Reading a nanobody interface on a sulfur carrier protein

A phenylalanine on a strand just ahead of the C-terminal tail marks the site considered here. The target is the molybdopterin synthase sulfur carrier subunit from Acetobacter, and the binder is a nanobody. Every structure and outcome below is computed, with a prediction deciding each comparison and nothing measured in an assay.

Target sequence: MSADVTVLYFAALRERMGRSRDILTLSENTRTVGALLMERRKVDPTLDAALSGPGTLRVAVNRQLSDLSAPVQAGDEVAVFPPMTGG

Starting nanobody: EVQLVESGGGLVQPGGSLRLSCAASGFSLSDNIIIGWVRRAPGKGEELVAWIFTGSGSTDYADSVKGRFTISADISKNTAYLQMNSLRVEDTAVYYCAKGQSDDDDQEEHWGQGTLVTVSS

The two are predicted to dock like this:
């Protein structure tokens, strides 16, 4: 049973990654946006570097504003935006 | 061909307002795509100030502009807008409209040429 999530990168994050998307596989321990990204960061230094730094990471699930605690399911689309710093 | 044309920039006093327009061609805003406004000030990197999913209407803003800027889209005119109120000197920048494609087509991100906003007394 395939349990894949498409992760899309926008703006400066897409440029830092050098690619517009990744296909990530869900596991029992990656049921939220945050957990999914953290697991990938462990094995993807480009992603780890791109998501490091100050500011709140902003995400959308299936084209709706969300946060890192949001659940993810197979077939979901997660857009990741560069940190949007407050002044 | 995909094109984005920004307009509406200019010189404005602090506390003033401007509305930026991003006229899109070569694609339709009815496709629930991402449109974002990015600004670049002298000596600073790019800052994503606002974005909208044009179909769902979902939006978010950088904390530095939240409450002052409003992003919107008019699908019938195929145009996105950034209403900027209570402008501050630190809002001075070249503002770019960017298209992000969040569907399966994996299309390249497109940017306009930018429109300059200068906030000065």
């Amino acid at each position: 049973m395939s349990a894949d999530v498409t992760v899309l990168y926008f703006a400066a994050l897409r440029e830092r990654m050098g690619r517009s998307r990744d296909i990530l596989t869900l596991s029992e321990n990656t049921r939220t946006v945050g957990a999914l990204l953290m697991e990938r960061r462990k094995v993807d230094p480009t992603l780890d570097a791109a998501l490091s730094g100050p500011g709140t990471l902003r995400v959308a699930v299936n084209r709706q504003l969300s946060d890192l605690s949001a659940p993810v399911q197979a077939g979901d689309e997660v857009a990741v935006f560069p940190p949007m710093t407050g002044g | 061909e995909v094109q984005l044309v920004e307009s509406g920039g200019g010189l404005v006093q602090p506390g003033g307002s401007l509305r930026l327009s991003c006229a899109a061609s070569g694609f339709s805003l009815s496709d629930n795509i991402i449109i974002g406004w990015v600004r670049r000030a002298p000596g600073k990197g790019e800052e994503l100030v606002a974005w909208i999913f044009t179909g769902s209407g979902s939006t978010d803003y950088a904390d530095s502009v939240k409450g002052r800027f409003t992003i919107s889209a008019d699908i019938s005119k195929n145009t996105a807008y950034l209403q900027m109120n209570s402008l501050r000197v630190e809002d001075t920048a070249v503002y770019y409209c960017a298209k992000g494609q969040s569907d399966d087509d994996d299309q390249e991100e497109h940017w306009g040429q930018g429109t300059l906003v200068t906030v000065s007394s």

Numbering is sequential along each chain and follows no antibody scheme. The phenylalanine is target F81, and in the starting model binder I34, L48, W51 and F53 gather around it, while the CDR3 loop reaches target R14, S20 and R21. Every replacement is in the binder, and each variant is made from and compared with the parent, the best design so far.

Q: Binder Q107, in CDR3, hydrogen bonds through its backbone to target R14. Should we worry about Q to V at position 107?

A: Yes, binding is predicted to worsen, and the parent stays. The model cannot place this variant reliably. Valine branches close to the backbone and may disfavor the loop shape that the bond requires.

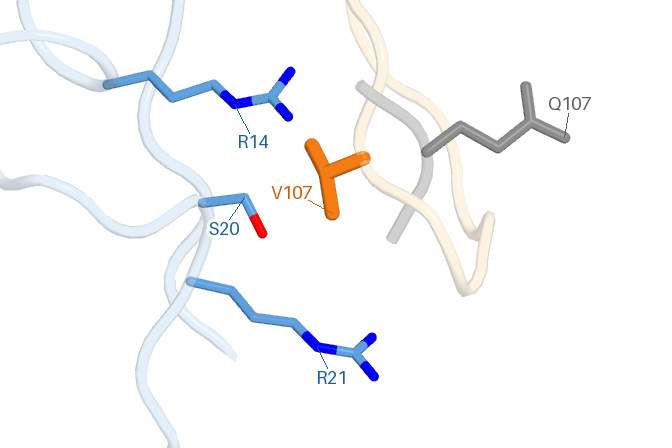
Q to V at position 107, with the old side chain gray, the new one orange, and target R14, S20 and R21 blue. Each close-up shows one of several predicted models, with close polar atoms joined by dashes; the text counts only contacts that most of the models share.

Q: Binder W51, in CDR2, rests on target L65, F81 and M84, and the backbone of D103, in CDR3, bonds to target R21. Is binding better or worse after W to Y at position 51 together with D to S at position 103?

A: Better, the model predicts, and this becomes the parent. Y51 keeps the same neighbors, while S103 lies against target T6 and E77 and hydrogen bonds to E77. Binder Q101 gains contacts with target L8 and S20, though binder S56 and S58 lose their bonds to the target backbone. Removing a negative charge may let CDR3 approach the acidic E77, but this pairing cannot assign credit.

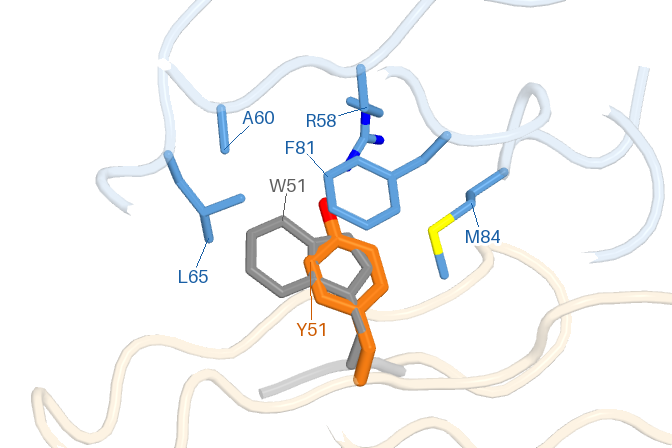
W to Y at position 51, beside target L65, F81 and M84.

Q: Binder E109, in CDR3, touches target F10, forms a salt bridge with R14 and bonds to the backbone of A11. Is E to L at position 109 a good idea or a bad one?

A: A bad one, with a large predicted drop in binding, so E109 stays. No dependable arrangement of the complex emerges. Leucine can supply neither the salt bridge nor the side-chain hydrogen bond, which probably explains the loss.

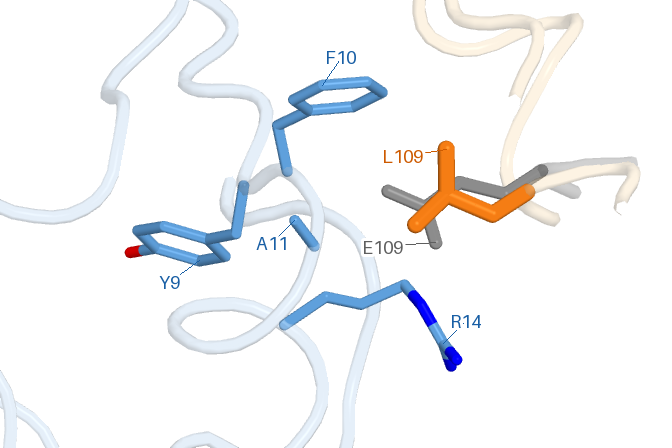
E to L at position 109, overlaid on the parent's pose near target F10, A11 and R14.

Q: Binder D31, in CDR1, has no lasting contact with the target. Is D to E at position 31 cause for concern?

A: Yes, binding is expected to weaken, and the parent is kept. E31 also lacks a lasting contact, so the contacts do not explain this result.

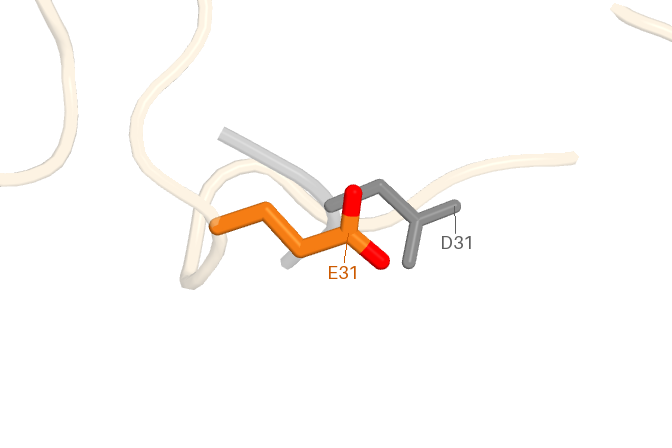
D to E at position 31, with no target residue near enough to draw.

Q: Binder Q101, in CDR3, lies against target L8 and R21 and hydrogen bonds to S20 and R21. Would the nanobody bind better or worse after Q to L at position 101?

A: Neither, as predicted binding is similar, and the parent stays. L101 touches only target S20. The glutamine's hydrogen bonds seem to add little, perhaps because water can satisfy the same groups.

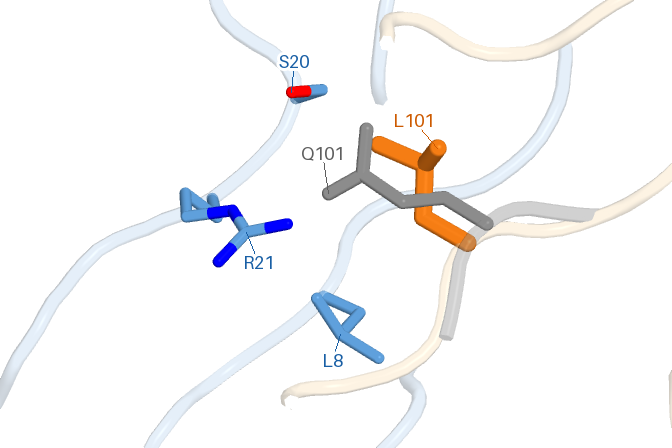
Q to L at position 101, beside target L8, S20 and R21.

Q: Binder E109 still engages target F10, A11 and R14. Good idea or bad idea: E to H at position 109?

A: Bad idea, since computed binding drops sharply, and the variant is set aside. Its placement on the target is uncertain. Histidine can hydrogen bond, but it is mostly neutral and presumably cannot replace an acid beside arginine.

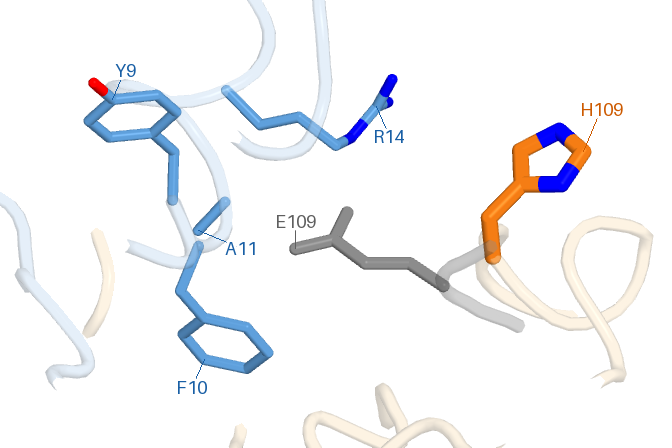
E to H at position 109, overlaid on the parent's pose near target F10, A11 and R14.

Q: Binder N32, in CDR1, grazes target R63, and binder F53, in CDR2, sits against target A60, R63, L65 and F81. Should we worry about N to P at position 32 combined with F to I at position 53?

A: Yes, binding is predicted to be far worse, and neither is kept. The model settles on no clear complex. Proline may constrain CDR1, and isoleucine may fit poorly where a flat ring lies, but this variant cannot separate the two.

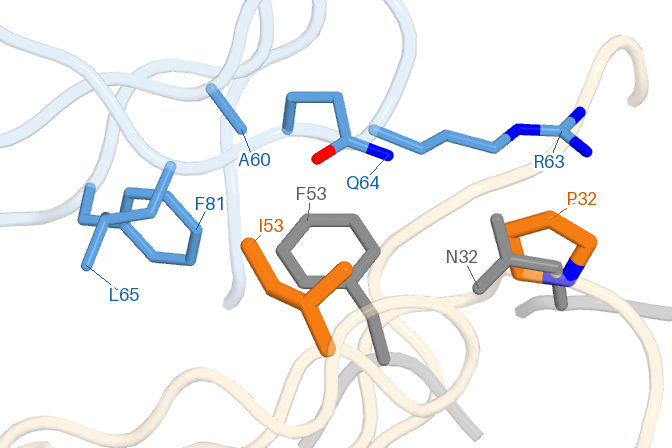
F to I at position 53 and N to P at position 32, near target A60, R63, L65 and F81.

Q: The backbone of binder S102, in CDR3, bonds to target R21. Is binding better or worse after S to K at position 102?

A: Much worse, according to the prediction, so serine stays. There is no trustworthy pose to inspect. A long, positive side chain may crowd the loop or be repelled by nearby target arginines.

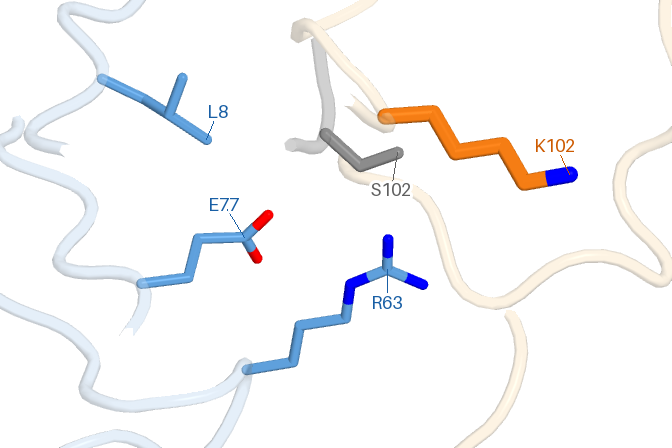
S to K at position 102, near target L8, R63 and E77.

Q: Binder I34, in CDR1, presses on the rings of target F10 and F81. Is I to V at position 34 a good or bad idea for binding?

A: A bad idea, with predicted affinity falling steeply, and the parent stands. The binder's position becomes uncertain. Valine is only one carbon smaller, which suggests that reaching these two rings matters a great deal.

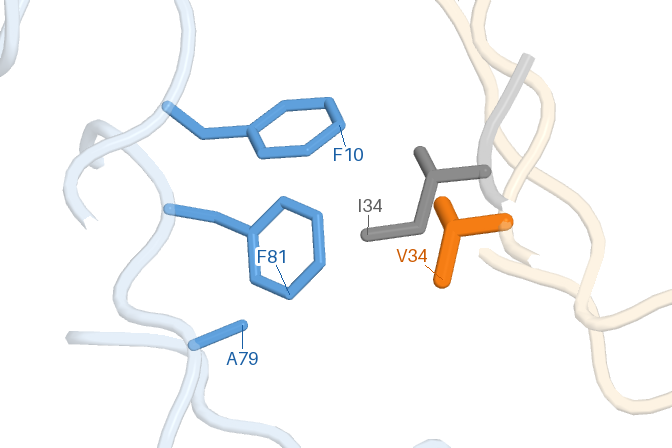
I to V at position 34, beside target F10, A79 and F81.

Q: Binder Y51 covers target L65, F81 and M84. Need we worry about Y to M at position 51?

A: No, it seems to leave predicted binding alone, and the parent keeps tyrosine. M51 holds target L65 and F81 but loses M84, and binder D63 loses contact with target T85. A flexible hydrophobic chain can apparently do about as well as tyrosine here.

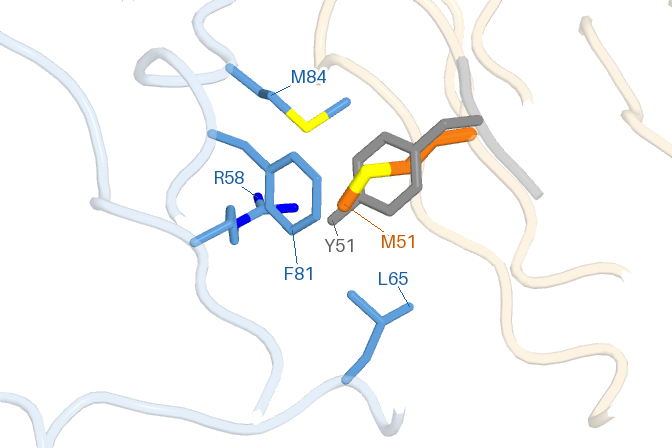
Y to M at position 51, beside target L65, F81 and M84.

Q: Binder Q101 contacts target L8, S20 and R21, while binder S103 touches target T6 and bonds to E77. Would binding be better or worse with Q to S at position 101 plus S to A at position 103?

A: Better in the model, and both are carried forward. S101 only brushes its former partners. A103 stays against target T6 and E77, keeping the backbone bond and giving up the side-chain one. Small residues may let the loop settle more comfortably, though either replacement could be responsible.

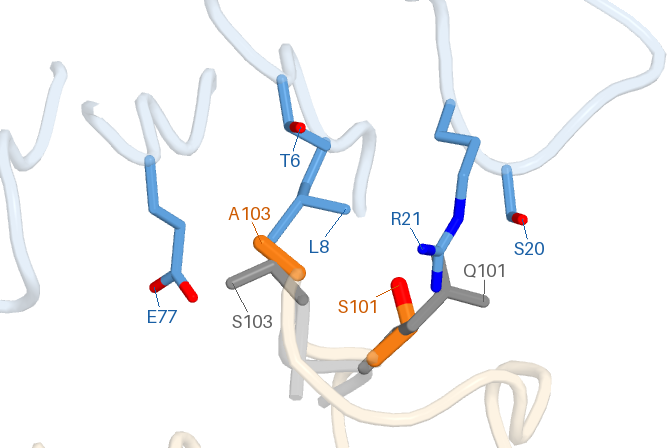
S to A at position 103 and Q to S at position 101, near target T6, L8, S20, R21 and E77.

Q: Binder I34 still meets target F10 and F81. What about I to L at position 34, good idea or bad?

A: Good idea, as predicted affinity rises, and this is the new parent. L34 meets the same two rings. Binder N32 now rests on target R63, while binder L48 loses target A11 and binder F53 loses target L65. Leucine matches isoleucine in size but branches farther out, so it may fill a space that valine leaves open.

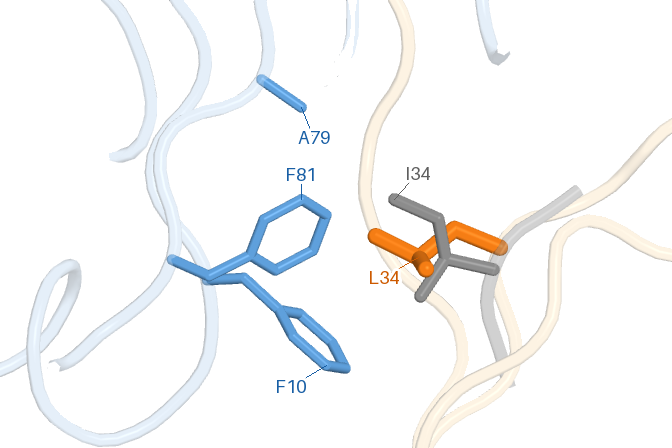
I to L at position 34, beside target F10, A79 and F81.

Q: Binder F53 now lies against target A60, R63 and F81. Should F to I at position 53, on its own, worry us?

A: Yes, binding is predicted to worsen greatly, so F53 stays. I53 touches target R63 and L65 but misses A60 and F81. The ring's reach and flat face probably matter, and in this parent the loss needs no proline at position 32.

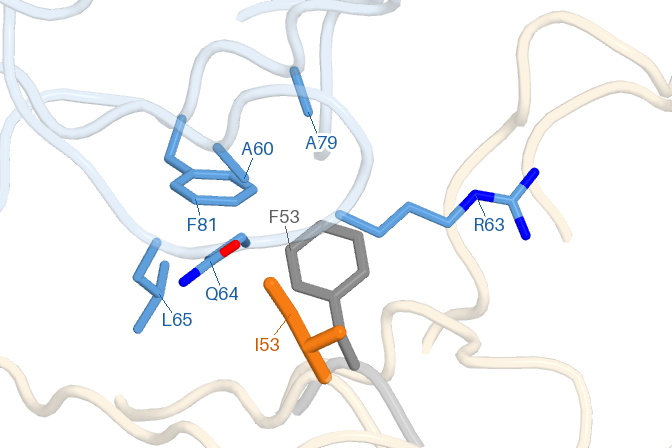
F to I at position 53, near target A60, R63, L65 and F81.

Q: Starting from the same ring against target A60, R63 and F81, is binding better or worse after F to E at position 53?

A: Far worse, by the computation, and the parent is unchanged. No convincing pose is found. Although glutamate could in principle pair with target R63, it likely sacrifices the ring's packing and puts a charge against a nonpolar surface.

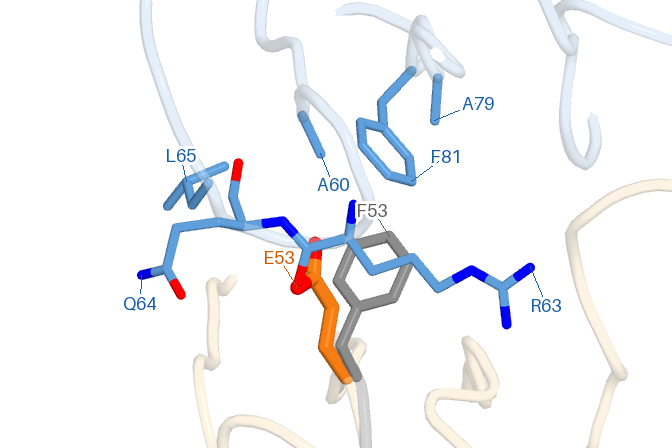
F to E at position 53, overlaid on the parent's pose near target A60, R63, L65 and F81.

Q: In this parent, binder E109 bonds to the backbone of target A11 and forms a salt bridge with R14. Is E to F at position 109 a good idea or a bad one?

A: A bad one, since modelled binding drops, and glutamate stays. F109 lies against target F10, A11 and R14 without either polar link. Binder S102 gains a bond to target R63, but binder R40 loses its salt bridge with target E15. The added packing apparently cannot repay the lost polar contacts.

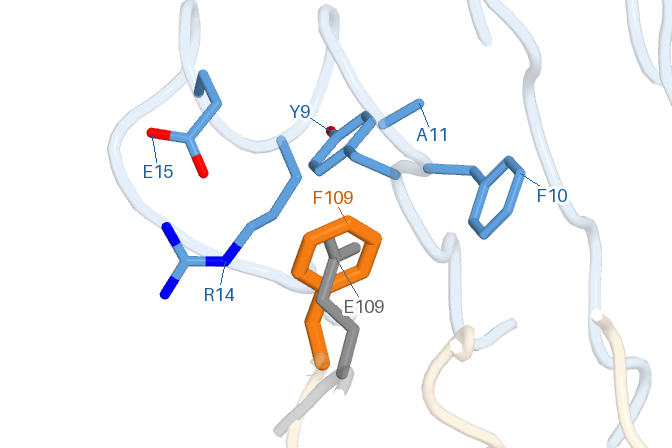
E to F at position 109, near target F10, A11, R14 and E15.

Q: The backbone of binder D31 now bonds to target R63. Should we worry about D to E at position 31 in this setting?

A: No, predicted binding is about the same, and the parent keeps D31. E31 retains the backbone bond, which needs no particular side chain. The earlier loss from this replacement suggests that its effect depends on the surrounding design.

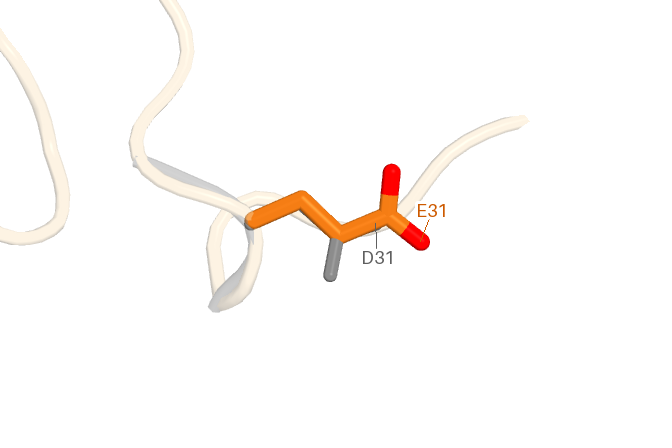
D to E at position 31, with no target residue within drawing distance.

Q: With binder E109 linked to target A11 and R14, would the nanobody bind better or worse after E to Y at position 109?

A: Worse, the model indicates, so the parent stays. Y109 touches target F10, A11 and R14, but its hydroxyl restores neither polar link. Leucine, histidine, phenylalanine and tyrosine all lack the carboxylate, the likeliest common cause of their losses.

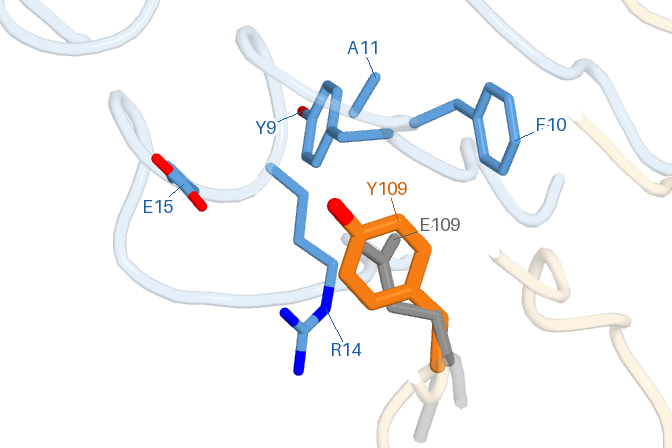
E to Y at position 109, near target F10, A11, R14 and E15.

Q: Binder Y51 still rests on target L65, F81 and M84. Good idea or bad idea: Y to W at position 51?

A: Good idea, with affinity expected to rise, and it is kept. W51 has the same three partners. The backbone of binder Y61 gains a bond to target R58, while binder F53 loses contact with target F81. The larger ring system may cover this patch more fully than tyrosine or methionine. That hints that position 103 drives the earlier paired gain, though the parents differ.

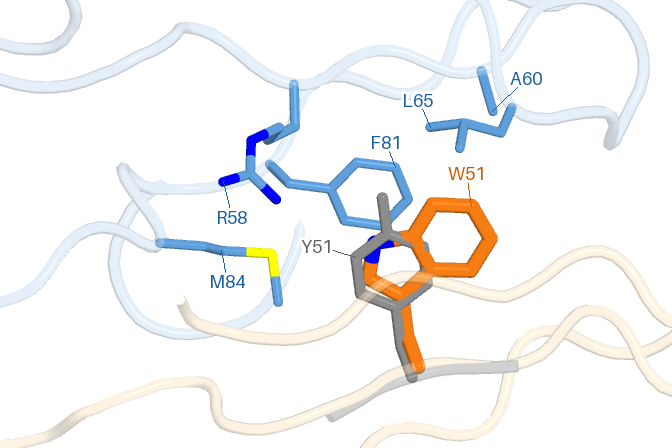
Y to W at position 51, near target R58, L65, F81 and M84.

This last variant is the best overall and is predicted to bind far better than the start. Its net replacements are I to L at position 34, Q to S at position 101 and D to A at position 103.

Final nanobody: EVQLVESGGGLVQPGGSLRLSCAASGFSLSDNILIGWVRRAPGKGEELVAWIFTGSGSTDYADSVKGRFTISADISKNTAYLQMNSLRVEDTAVYYCAKGSSADDDQEEHWGQGTLVTVSS

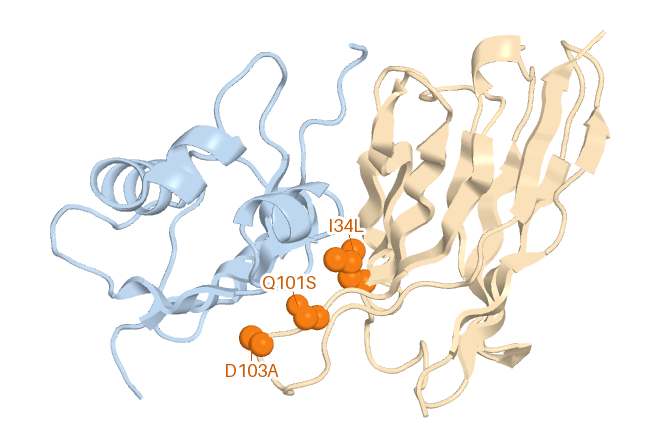
The final complex, with the target pale blue, the binder pale orange and the side chains that differ from the start as orange spheres.

Against this target, the predictions favor a closely fitted hydrophobic center. Binder position 34 does best with leucine against target F10 and F81, position 51 with tryptophan over target L65, F81 and M84, and position 53 with phenylalanine against target A60 and R63. Beside that center, they favor glutamate at binder position 109, paired with target R14 and the backbone of A11. Framework contacts, including binder L48 on the hydrophobic patch and binder D60 and D63 with target R58, appear in the model but are untested here.

In CDR3, the predictions favor small residues at positions 101 to 103, where the backbone makes the hydrogen bonds to target R21 and E77. They argue against lysine at 102, valine at 107, shortening the side chain at 34, removing the ring at 53, and trading the acid at 109 for extra packing.